Substitutions in an antibody Fv modelled against a RelE/ParE family toxin

The target was a type II toxin-antitoxin system RelE/ParE family toxin from the FCB group, with this sequence: MDEQFQYVTVVETRTFLSDVSRTMTEADREEFVTFIAANPQRGDLIPGTGGIRKIRWGIKGQGKSGGLRVIYYYHSERMPLFLLTAYGKSAKSDLAESEKVVMSRLVQELKDQFLR

The starting Fv, numbered sequentially along each chain, was: VH: QVQLQQSDAELVKPGASVKISCKASGYSILVSPIHWAKQKPEQGLEWIGYIFAFNGKIKYNEKFKGKATLTADKSSSTAYMQLNSLTSEDSAVYFCKRLDGIHWGQGTTLTVSS VL: DIQMTQSPASLSVSVGETVTITCRASENRYQLLAWYQQKQGKSPQLLVYAADNLADGVPSRFSGSGSGTQYSLKINSLQSEDFGSYYCQHGGYGGETFGGGTRLEIK

Structure prediction before any mutation:
């Protein structure tokens, strides 16, 4: 019935790029960016963050243990989807409360810039 | 209603430069990159490059480096493409478009005539 | 750079026929592949994105398929409004490459 047919614009933040610099090649990032641009709501909402999402992503040539958790924010077509940070599966921690606060503040600043 | 409005057709002499505008209304050019494409009469589309005003990223098709210069004005939500050292090979319709492929400008016809 | 080979370059067909237009990429990369329709004197209009997703408002007689290096646009039961030019497009974030186009004409 309702079709999601457009690509959203994806912004790779400096923090995200730093986080994946040792685990993703440029081709790996292009593949992920292409996927999330077409599937912006695929990730799970993280409670208490005002809409930040987490998605699991496997990297080709690595087993399940080499996968990533990517943290991102998507609002609507009115602003880009922002890749905020990523961490490896082996770390096993969820985001700390202090990290959630920092990212929620960044997200609010971005919303103020685009949705004013 | 999202729209991309391009500047009017241009008739110019060889060796001149031209600056084509693409004004976004209904949203800001900060939201998505503006891409540019060339279409010669009775021919296909050729990608020129993009500019993303949010972070200033610009990418060119190698074929158009030195020929095209992309800029943007955030406050007026307008992207620009300057074409330099014009020859008859530059006569074409030029389009701006959003990354999403849904929103295209109406096209700007450039005629380079001696 | 990715090269796109689109075929056929032109096709003369009748209303009611089924046609298939193809694009072949020079490399097997995970990519955004789109199909556009362009009427003479108009801007291109998106038909298909991400190889097989139909854009909003596009009739179901259009369908896209393919992966890797081979992609197709199929138009079932052609209507008079379907005549025009068709282009595939590869890429988006790393740049774009258009196919050479297919002119679809009434027989």
């Amino acid at each position: 019935m309702d079709e999601q047919f457009q690509y959203v614009t994806v912004v790779e933040t400096r923090t995200f790029l730093s986080d994946v610099s040792r685990t993703m090649t440029e081709a790996d990032r292009e593949e992920f960016v292409t996927f999330i641009a077409a599937n912006p709501q695929r990730g799970d909402l993280i409670p208490g963050t005002g809409g930040i999402r987490k998605i699991r992503w496997g990297i080709k040539g690595q087993g399940k243990s080499g996968g990533l958790r990517v943290i991102y924010y998507y609002h609507s077509e009115r602003m880009p989807l922002f890749l905020l940070t990523a961490y490896g599966k082996s770390a096993k921690s969820d985001l700390a409360e202090s990290e959630k606060v920092v990212m929620s503040r960044l997200v609010q600043e971005l919303k103020d810039q685009f949705l004013r | 209603q999202v729209q991309l409005q391009q500047s009017d057709a241009e008739l110019v002499k060889p060796g001149a430069s031209v600056k084509i505008s693409c004004k976004a209304s209904g949203y800001s050019i900060l939201v998505s990159p503006i891409h540019w494409a060339k279409q010669k009469p009775e021919q296909g589309l050729e990608w020129i490059g993009y500019i993303f005003a949010f972070n200033g990223k610009i990418k060119y098709n190698e074929k158009f480096k030195g020929k095209a210069t992309l800029t943007a004005d955030k406050s007026s939500s307008t992207a620009y493409m300057q074409l330099n050292s014009l020859t008859s090979e530059d006569s074409a319709v030029y389009f701006c478009k959003r990354l999403d492929g849904i929103h295209w400008g109406q096209g700007t016809t450039l005629t380079v005539s001696s | 750079d990715i090269q796109m080979t689109q075929s056929p370059a032109s096709l003369s067909v009748s209303v009611g026929e089924t046609v298939t237009i193809t694009c072949r990429a020079s490399e097997n990369r995970y990519q955004l592949l789109a199909w556009y329709q362009q009427k003479q004197g108009k801007s291109p209009q998106l038909l298909v994105y991400a190889a097989d997703n139909l854009a909003d408002g596009v009739p179901s007689r259009f369908s896209g398929s393919g992966s890797g290096t081979q992609y197709s646009l199929k138009i079932n039961s052609l209507q008079s409004e379907d005549f025009g030019s068709y282009y595939c497009q590869h890429g988006g974030y790393g740049g774009e490459t258009f196919g050479g186009g297919t002119r679809l004409e009434i027989k």

All structures and effects described here were computed, and none was measured in an experiment.

The first variant combined VL R29Y and VL L54D. VL R29, in CDR-L1, had formed a salt bridge with target E30, while VL L54, in CDR-L2, had no lasting contact with the target. Introducing the pair sharply lowered predicted affinity relative to the starting design, which remained the baseline. The variant could not be placed reliably on the target. Tyrosine cannot supply arginine's charge, but the new aspartate may equally have disturbed CDR-L2.

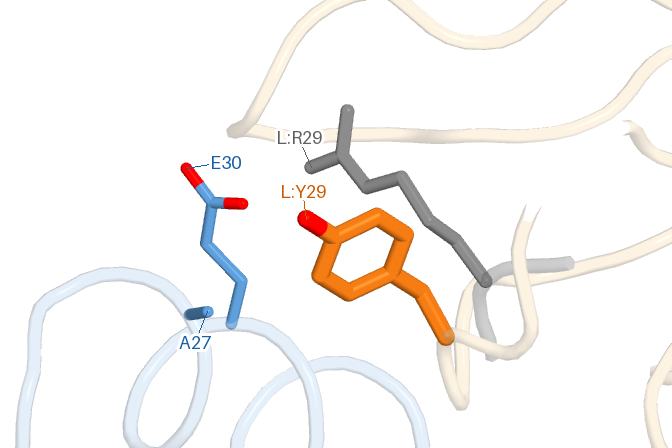
VL R29Y near target A27 and E30, with the old side chain in gray, the new one in orange and target residues in blue. Each close-up shows one of several predicted models, with close polar atoms joined by dashes; some don't hold up in repeat predictions, and the text doesn't count them.

VL R29W was paired with VL Y93S, removing the arginine that faced target E30 and a CDR-L3 tyrosine that had hydrogen-bonded to the backbone of target V8 and rested against V10 and V33. Against the baseline, predicted binding was far weaker. No dependable binding position emerged. Serine is probably too short to cover the two valines, although its effect could not be separated from that of the tryptophan.

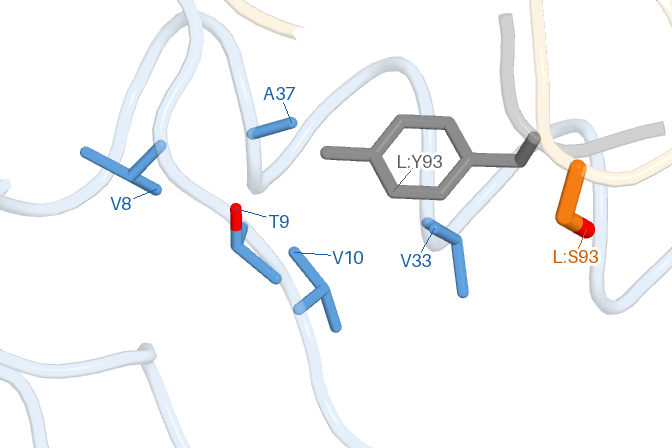
VL Y93S, laid onto the baseline pose, with target V8, T9, V10, V33 and A37.

The binder was altered by VL G91Q, at a CDR-L3 glycine that had made no persistent target contact. Its modelled grip loosened. The glutamine lay against target Y7 and hydrogen-bonded to it, but VL R29 lost its salt bridge with target E30 and VL Y30 left target T34. In this background, the added side chain may have shifted CDR-L1 enough to outweigh the local gain.

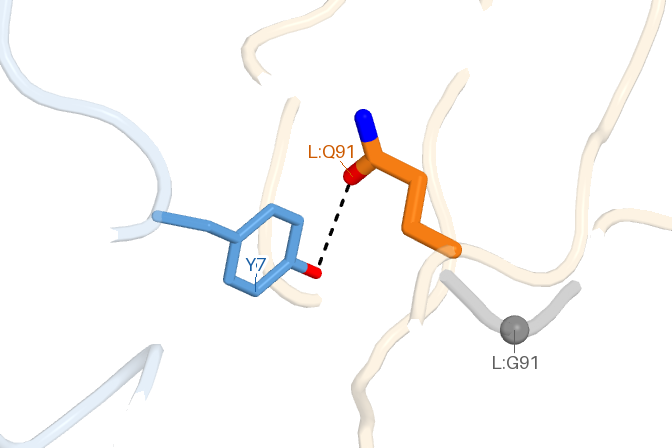
VL G91Q beside target Y7, with the old binder laid onto the new pose.

VH R98K and VL L32Q changed a CDR-H3 arginine that had grazed target E77 and a CDR-L1 leucine that had sat against target Y7 and T34. Together they were predicted to weaken binding. The lysine made no regular contact, and the glutamine only brushed T34. Loss of nonpolar packing against Y7 was a plausible cause, though the lysine may have contributed.

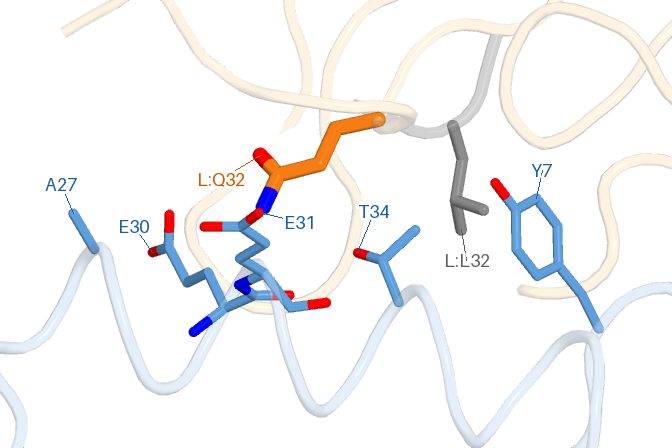
VL L32Q with target Y7, A27, E30, E31 and T34.

VH F54E replaced a CDR-H2 phenylalanine that had nestled against target V11, F82 and F114. Predicted affinity went down steeply. The model found no convincing arrangement for the complex. This single substitution put a carboxylate against a hydrophobic patch, where it would probably have to shed water without finding a compensating partner.

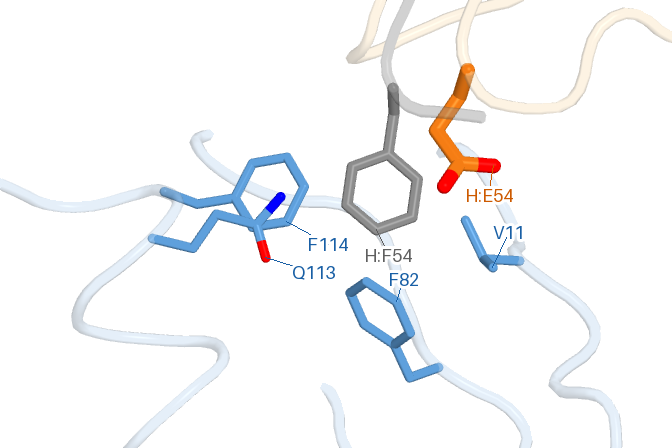
VH F54E with target V11, F82, Q113 and F114.

VL Y30L and VL Y49R exchanged two tyrosines, one in CDR-L1 that had touched target E31 and T34 and one in the framework that had touched target Q6. Under this pair, predicted binding was essentially unaffected, and the baseline stayed. The leucine met target E31 and F35, and the arginine lay along F5 and Y7. VL L32 reached target A38, and VL A50 and N53 reached target F5, while VH I102 left target Q6. The rearranged contacts apparently offered about as much as the old ones.

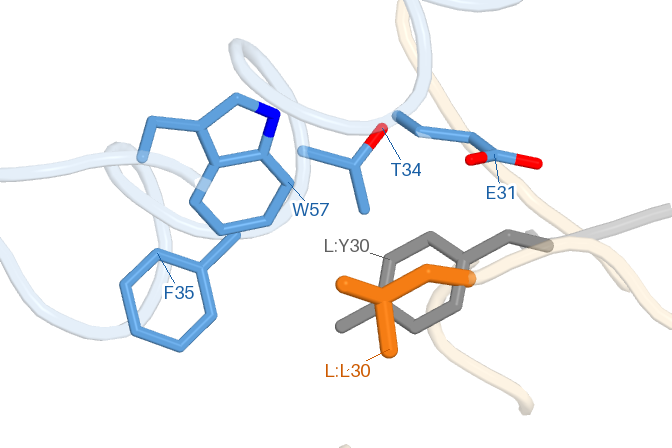
VL Y30L with target E31, T34, F35 and W57.

VL Q31I was combined with VL G91Q. The CDR-L1 glutamine at 31 had only skimmed target E30 and T34, and the glycine at 91 had no sustained contact. Introducing both raised predicted affinity, and this variant became the baseline. VL Q91 again lay against target Y7 with a hydrogen bond, while VL I31 just grazed T34. VH K57 gained a salt bridge with target E12, and VL R29 traded its bridge with target E30 for contact with A27, including a hydrogen bond to its backbone. Since G91Q alone had done worse, Q31I made the difference in this pairing, perhaps by reshaping CDR-L1, as its own contact explained little.

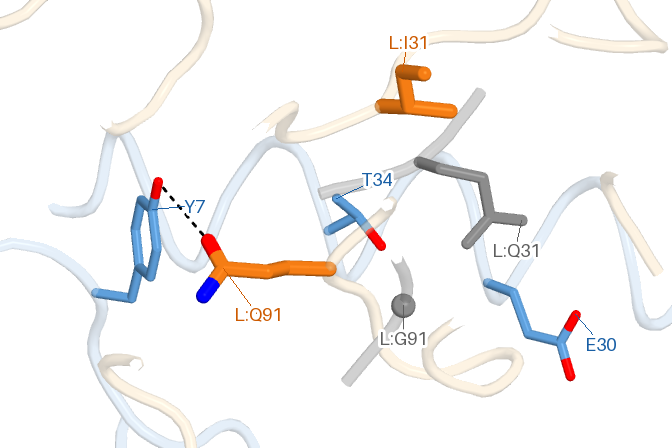
VL G91Q and VL Q31I with target Y7, E30 and T34.

VL D56R reversed the charge of a CDR-L2 residue that had touched target Q4 and hydrogen-bonded to it through its own backbone. Predicted binding was about equivalent to the baseline, and the substitution was not kept. The arginine lost the packing but retained the hydrogen bond, which suggested that the main chain mattered more here than the charge.

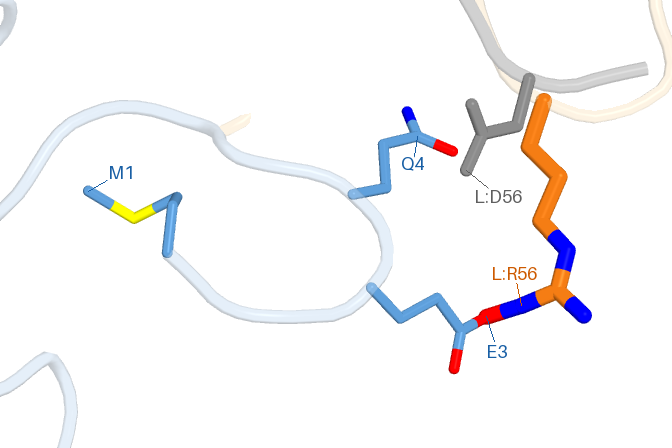
VL D56R with target M1, E3 and Q4.

The binder was next altered by VH N55L in CDR-H2 and VL A55Y in CDR-L2, where the old residues had made glancing contact with target V11 and Q4, respectively. Its predicted hold on the target slackened. The leucine settled against V11, but the tyrosine still only brushed Q4. VL Y49 moved from target Q6 to F5, VH V31 gained contact with target R78, and the VL N28 backbone hydrogen-bonded to target K60. These contacts did not explain the decline.

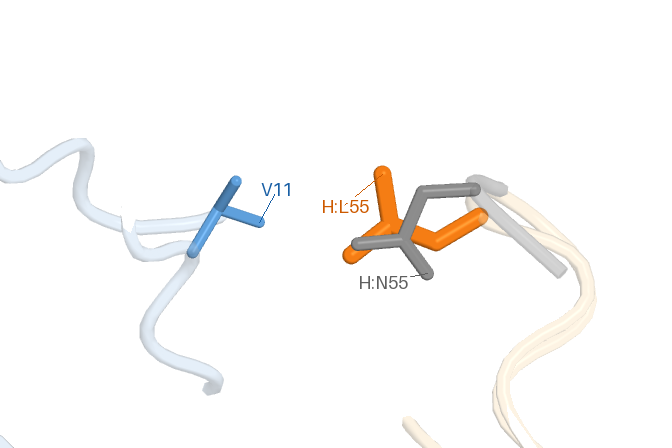
VH N55L beside target V11.

VL Q91Y and VL G95R both lay in CDR-L3. The glutamine had touched and hydrogen-bonded to target Y7, and the glycine had no consistent partner. The pair strengthened predicted binding and was carried into the baseline. The tyrosine lay against both target F5 and Y7, while the arginine made no stable contact. VH D100 gained contact with target F5, VH V31 with target R78, and VL Y93 with target E31, whereas VL R29 let go of target A27 and D28. An aromatic ring plausibly suited the two target rings, but neither substitution was tested alone.

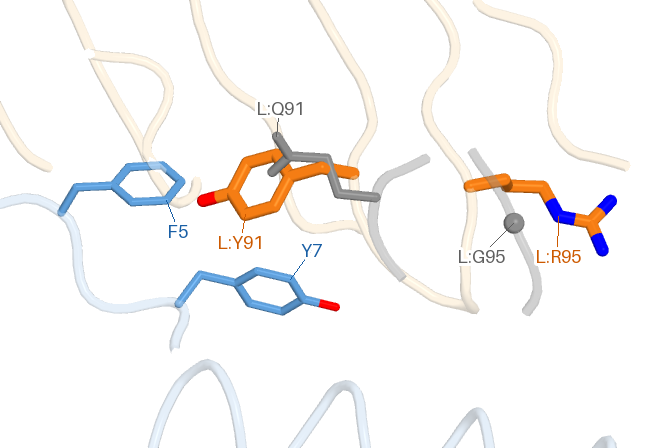
VL Q91Y and VL G95R with target F5 and Y7.

VH V31I and VH F52N changed a CDR-H1 valine that had fitted against target R78, M79 and F114 and a CDR-H2 phenylalanine that had covered target T9 and V11. Predicted affinity fell a long way. The variant had no trustworthy placement on the target. The small, polar asparagine probably gave up the ring's packing, and the larger isoleucine may have crowded its site.

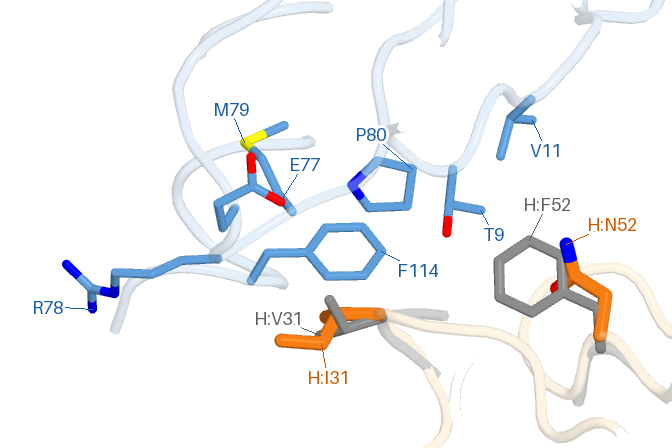
VH V31I and VH F52N, laid onto the baseline pose, with target T9, V11, R78, M79 and F114.

VH V31S revisited the valine beside target R78, M79 and F114, together with VH D100N at the CDR-H3 aspartate that had rested against target F5. Under these substitutions, predicted binding was much worse. The serine made a backbone hydrogen bond to target T9 in place of the valine's contacts, and the asparagine only grazed target Y7 and E77. VL Y30 gained contact with target E31, but VH K59 lost a salt bridge with target E30. The lost nonpolar packing, the lost charge or both could have been responsible.

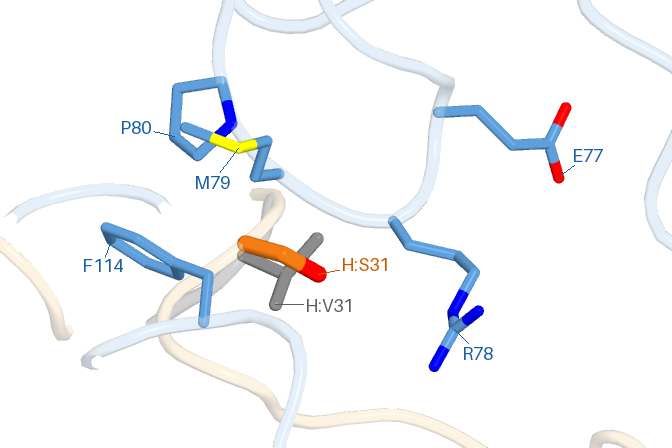
VH V31S with target E77, R78, M79, P80 and F114.

VH D100L changed that aspartate next to target F5 on its own. Introducing it greatly lowered predicted affinity. No reliable pose remained, even though leucine might seem a natural neighbour for phenylalanine. The contact with F5 did not account for this, and the carboxylate may instead have helped to hold CDR-H3 in shape.

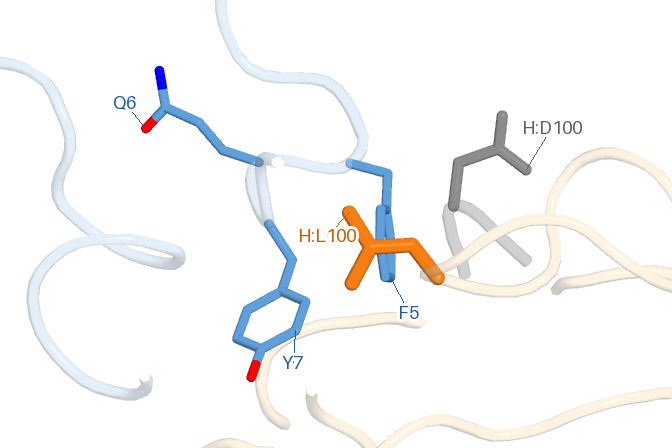
VH D100L, laid onto the baseline pose, with target F5, Q6 and Y7.

VH L30K replaced a CDR-H1 leucine that had been in only faint contact with target P80 and F114. Predicted binding was on a par with the baseline, which was retained. The lysine lay along F114 and hydrogen-bonded to the backbone of target Q113. Such a bond, probably exposed to water, may have added little.

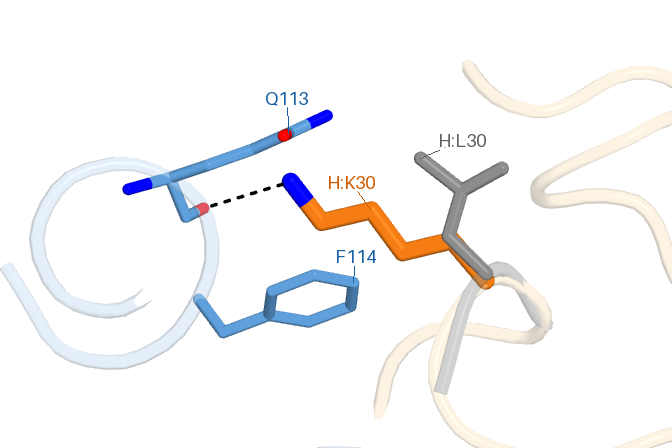
VH L30K with target Q113 and F114.

The binder was altered by VH I102L, at a CDR-H3 residue that had just brushed target F5. Its modelled grip stayed about as it was, and the substitution was dropped. The leucine had no enduring target contact, so there was apparently little to lose in this exchange of similar side chains.

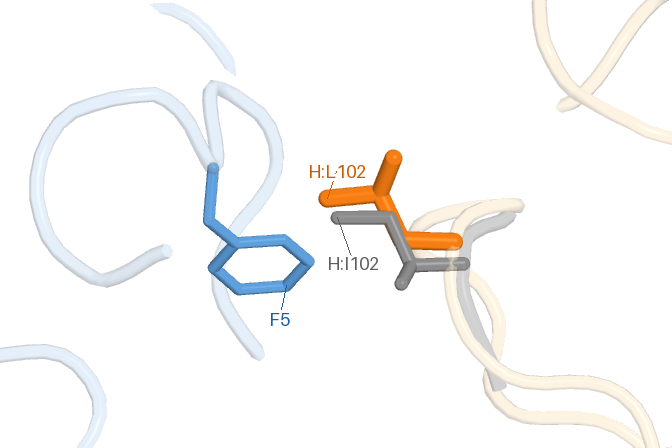
VH I102L near target F5.

VL G92V added a side chain to a CDR-L3 glycine that had lightly touched target Y7 and T34. It strengthened predicted binding and joined the baseline. The valine itself only skimmed target E30 and T34. Elsewhere, VH S32 gained a hydrogen bond to target T9, VL Y30 met target E31 and VL Y49 met target Y7, while VH K59 lost its bridge with target E30 and VL Y93 left target E31. The benefit was probably indirect, perhaps from stiffening a glycine-rich loop.

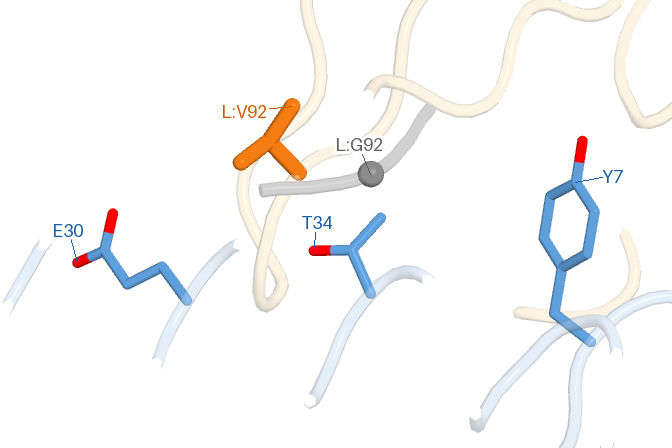
VL G92V with target Y7, E30 and T34.

That variant was the best overall, with far stronger predicted binding than the start and a confidently modelled interface. It carried VL Q31I, G91Y, G92V and G95R, with VH unchanged. Its sequence was: VH: QVQLQQSDAELVKPGASVKISCKASGYSILVSPIHWAKQKPEQGLEWIGYIFAFNGKIKYNEKFKGKATLTADKSSSTAYMQLNSLTSEDSAVYFCKRLDGIHWGQGTTLTVSS VL: DIQMTQSPASLSVSVGETVTITCRASENRYILLAWYQQKQGKSPQLLVYAADNLADGVPSRFSGSGSGTQYSLKINSLQSEDFGSYYCQHYVYGRETFGGGTRLEIK

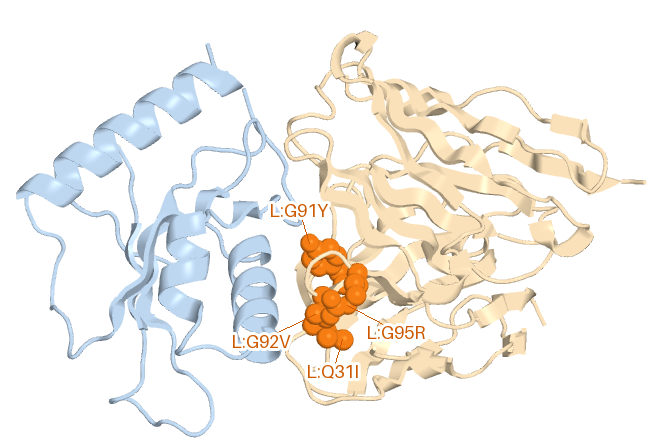
The whole final complex, with the target in pale blue, the binder in pale orange and side chains that differ from the start as orange spheres.

On the VH side, the predictions favored nonpolar cover for the target's strands and nearby residues. VH F54 met target V11, F82 and F114, VH F52 and P33 covered target T9, and VH S32 hydrogen-bonded to it. Valine at VH 31 suited target R78, M79 and F114, though its replacements were tested only in pairs. The clearest things to avoid were glutamate at VH 54 and leucine in place of VH D100.

On the VL side, they favored aromatic and aliphatic side chains around target Y7, supplied by VL Y91, Y49 and L32, along with isoleucine at VL 31 and valine at VL 92. In the final model, VL Y93 lay against target E12, E30 and V33 and hydrogen-bonded to target E12 and R29, while VL R29 and R95 both formed salt bridges with target E30. Those bridges varied between models, so positive charge there seemed suitable without any one bridge being essential. Paired variants also cautioned against aromatics at VL 29 and polar replacements for VL L32, VL Y93 or VH F52. The tested changes at VH 30, VH 102 and VL 56 made little predicted difference, and an extra contact alone was a poor guide to improvement.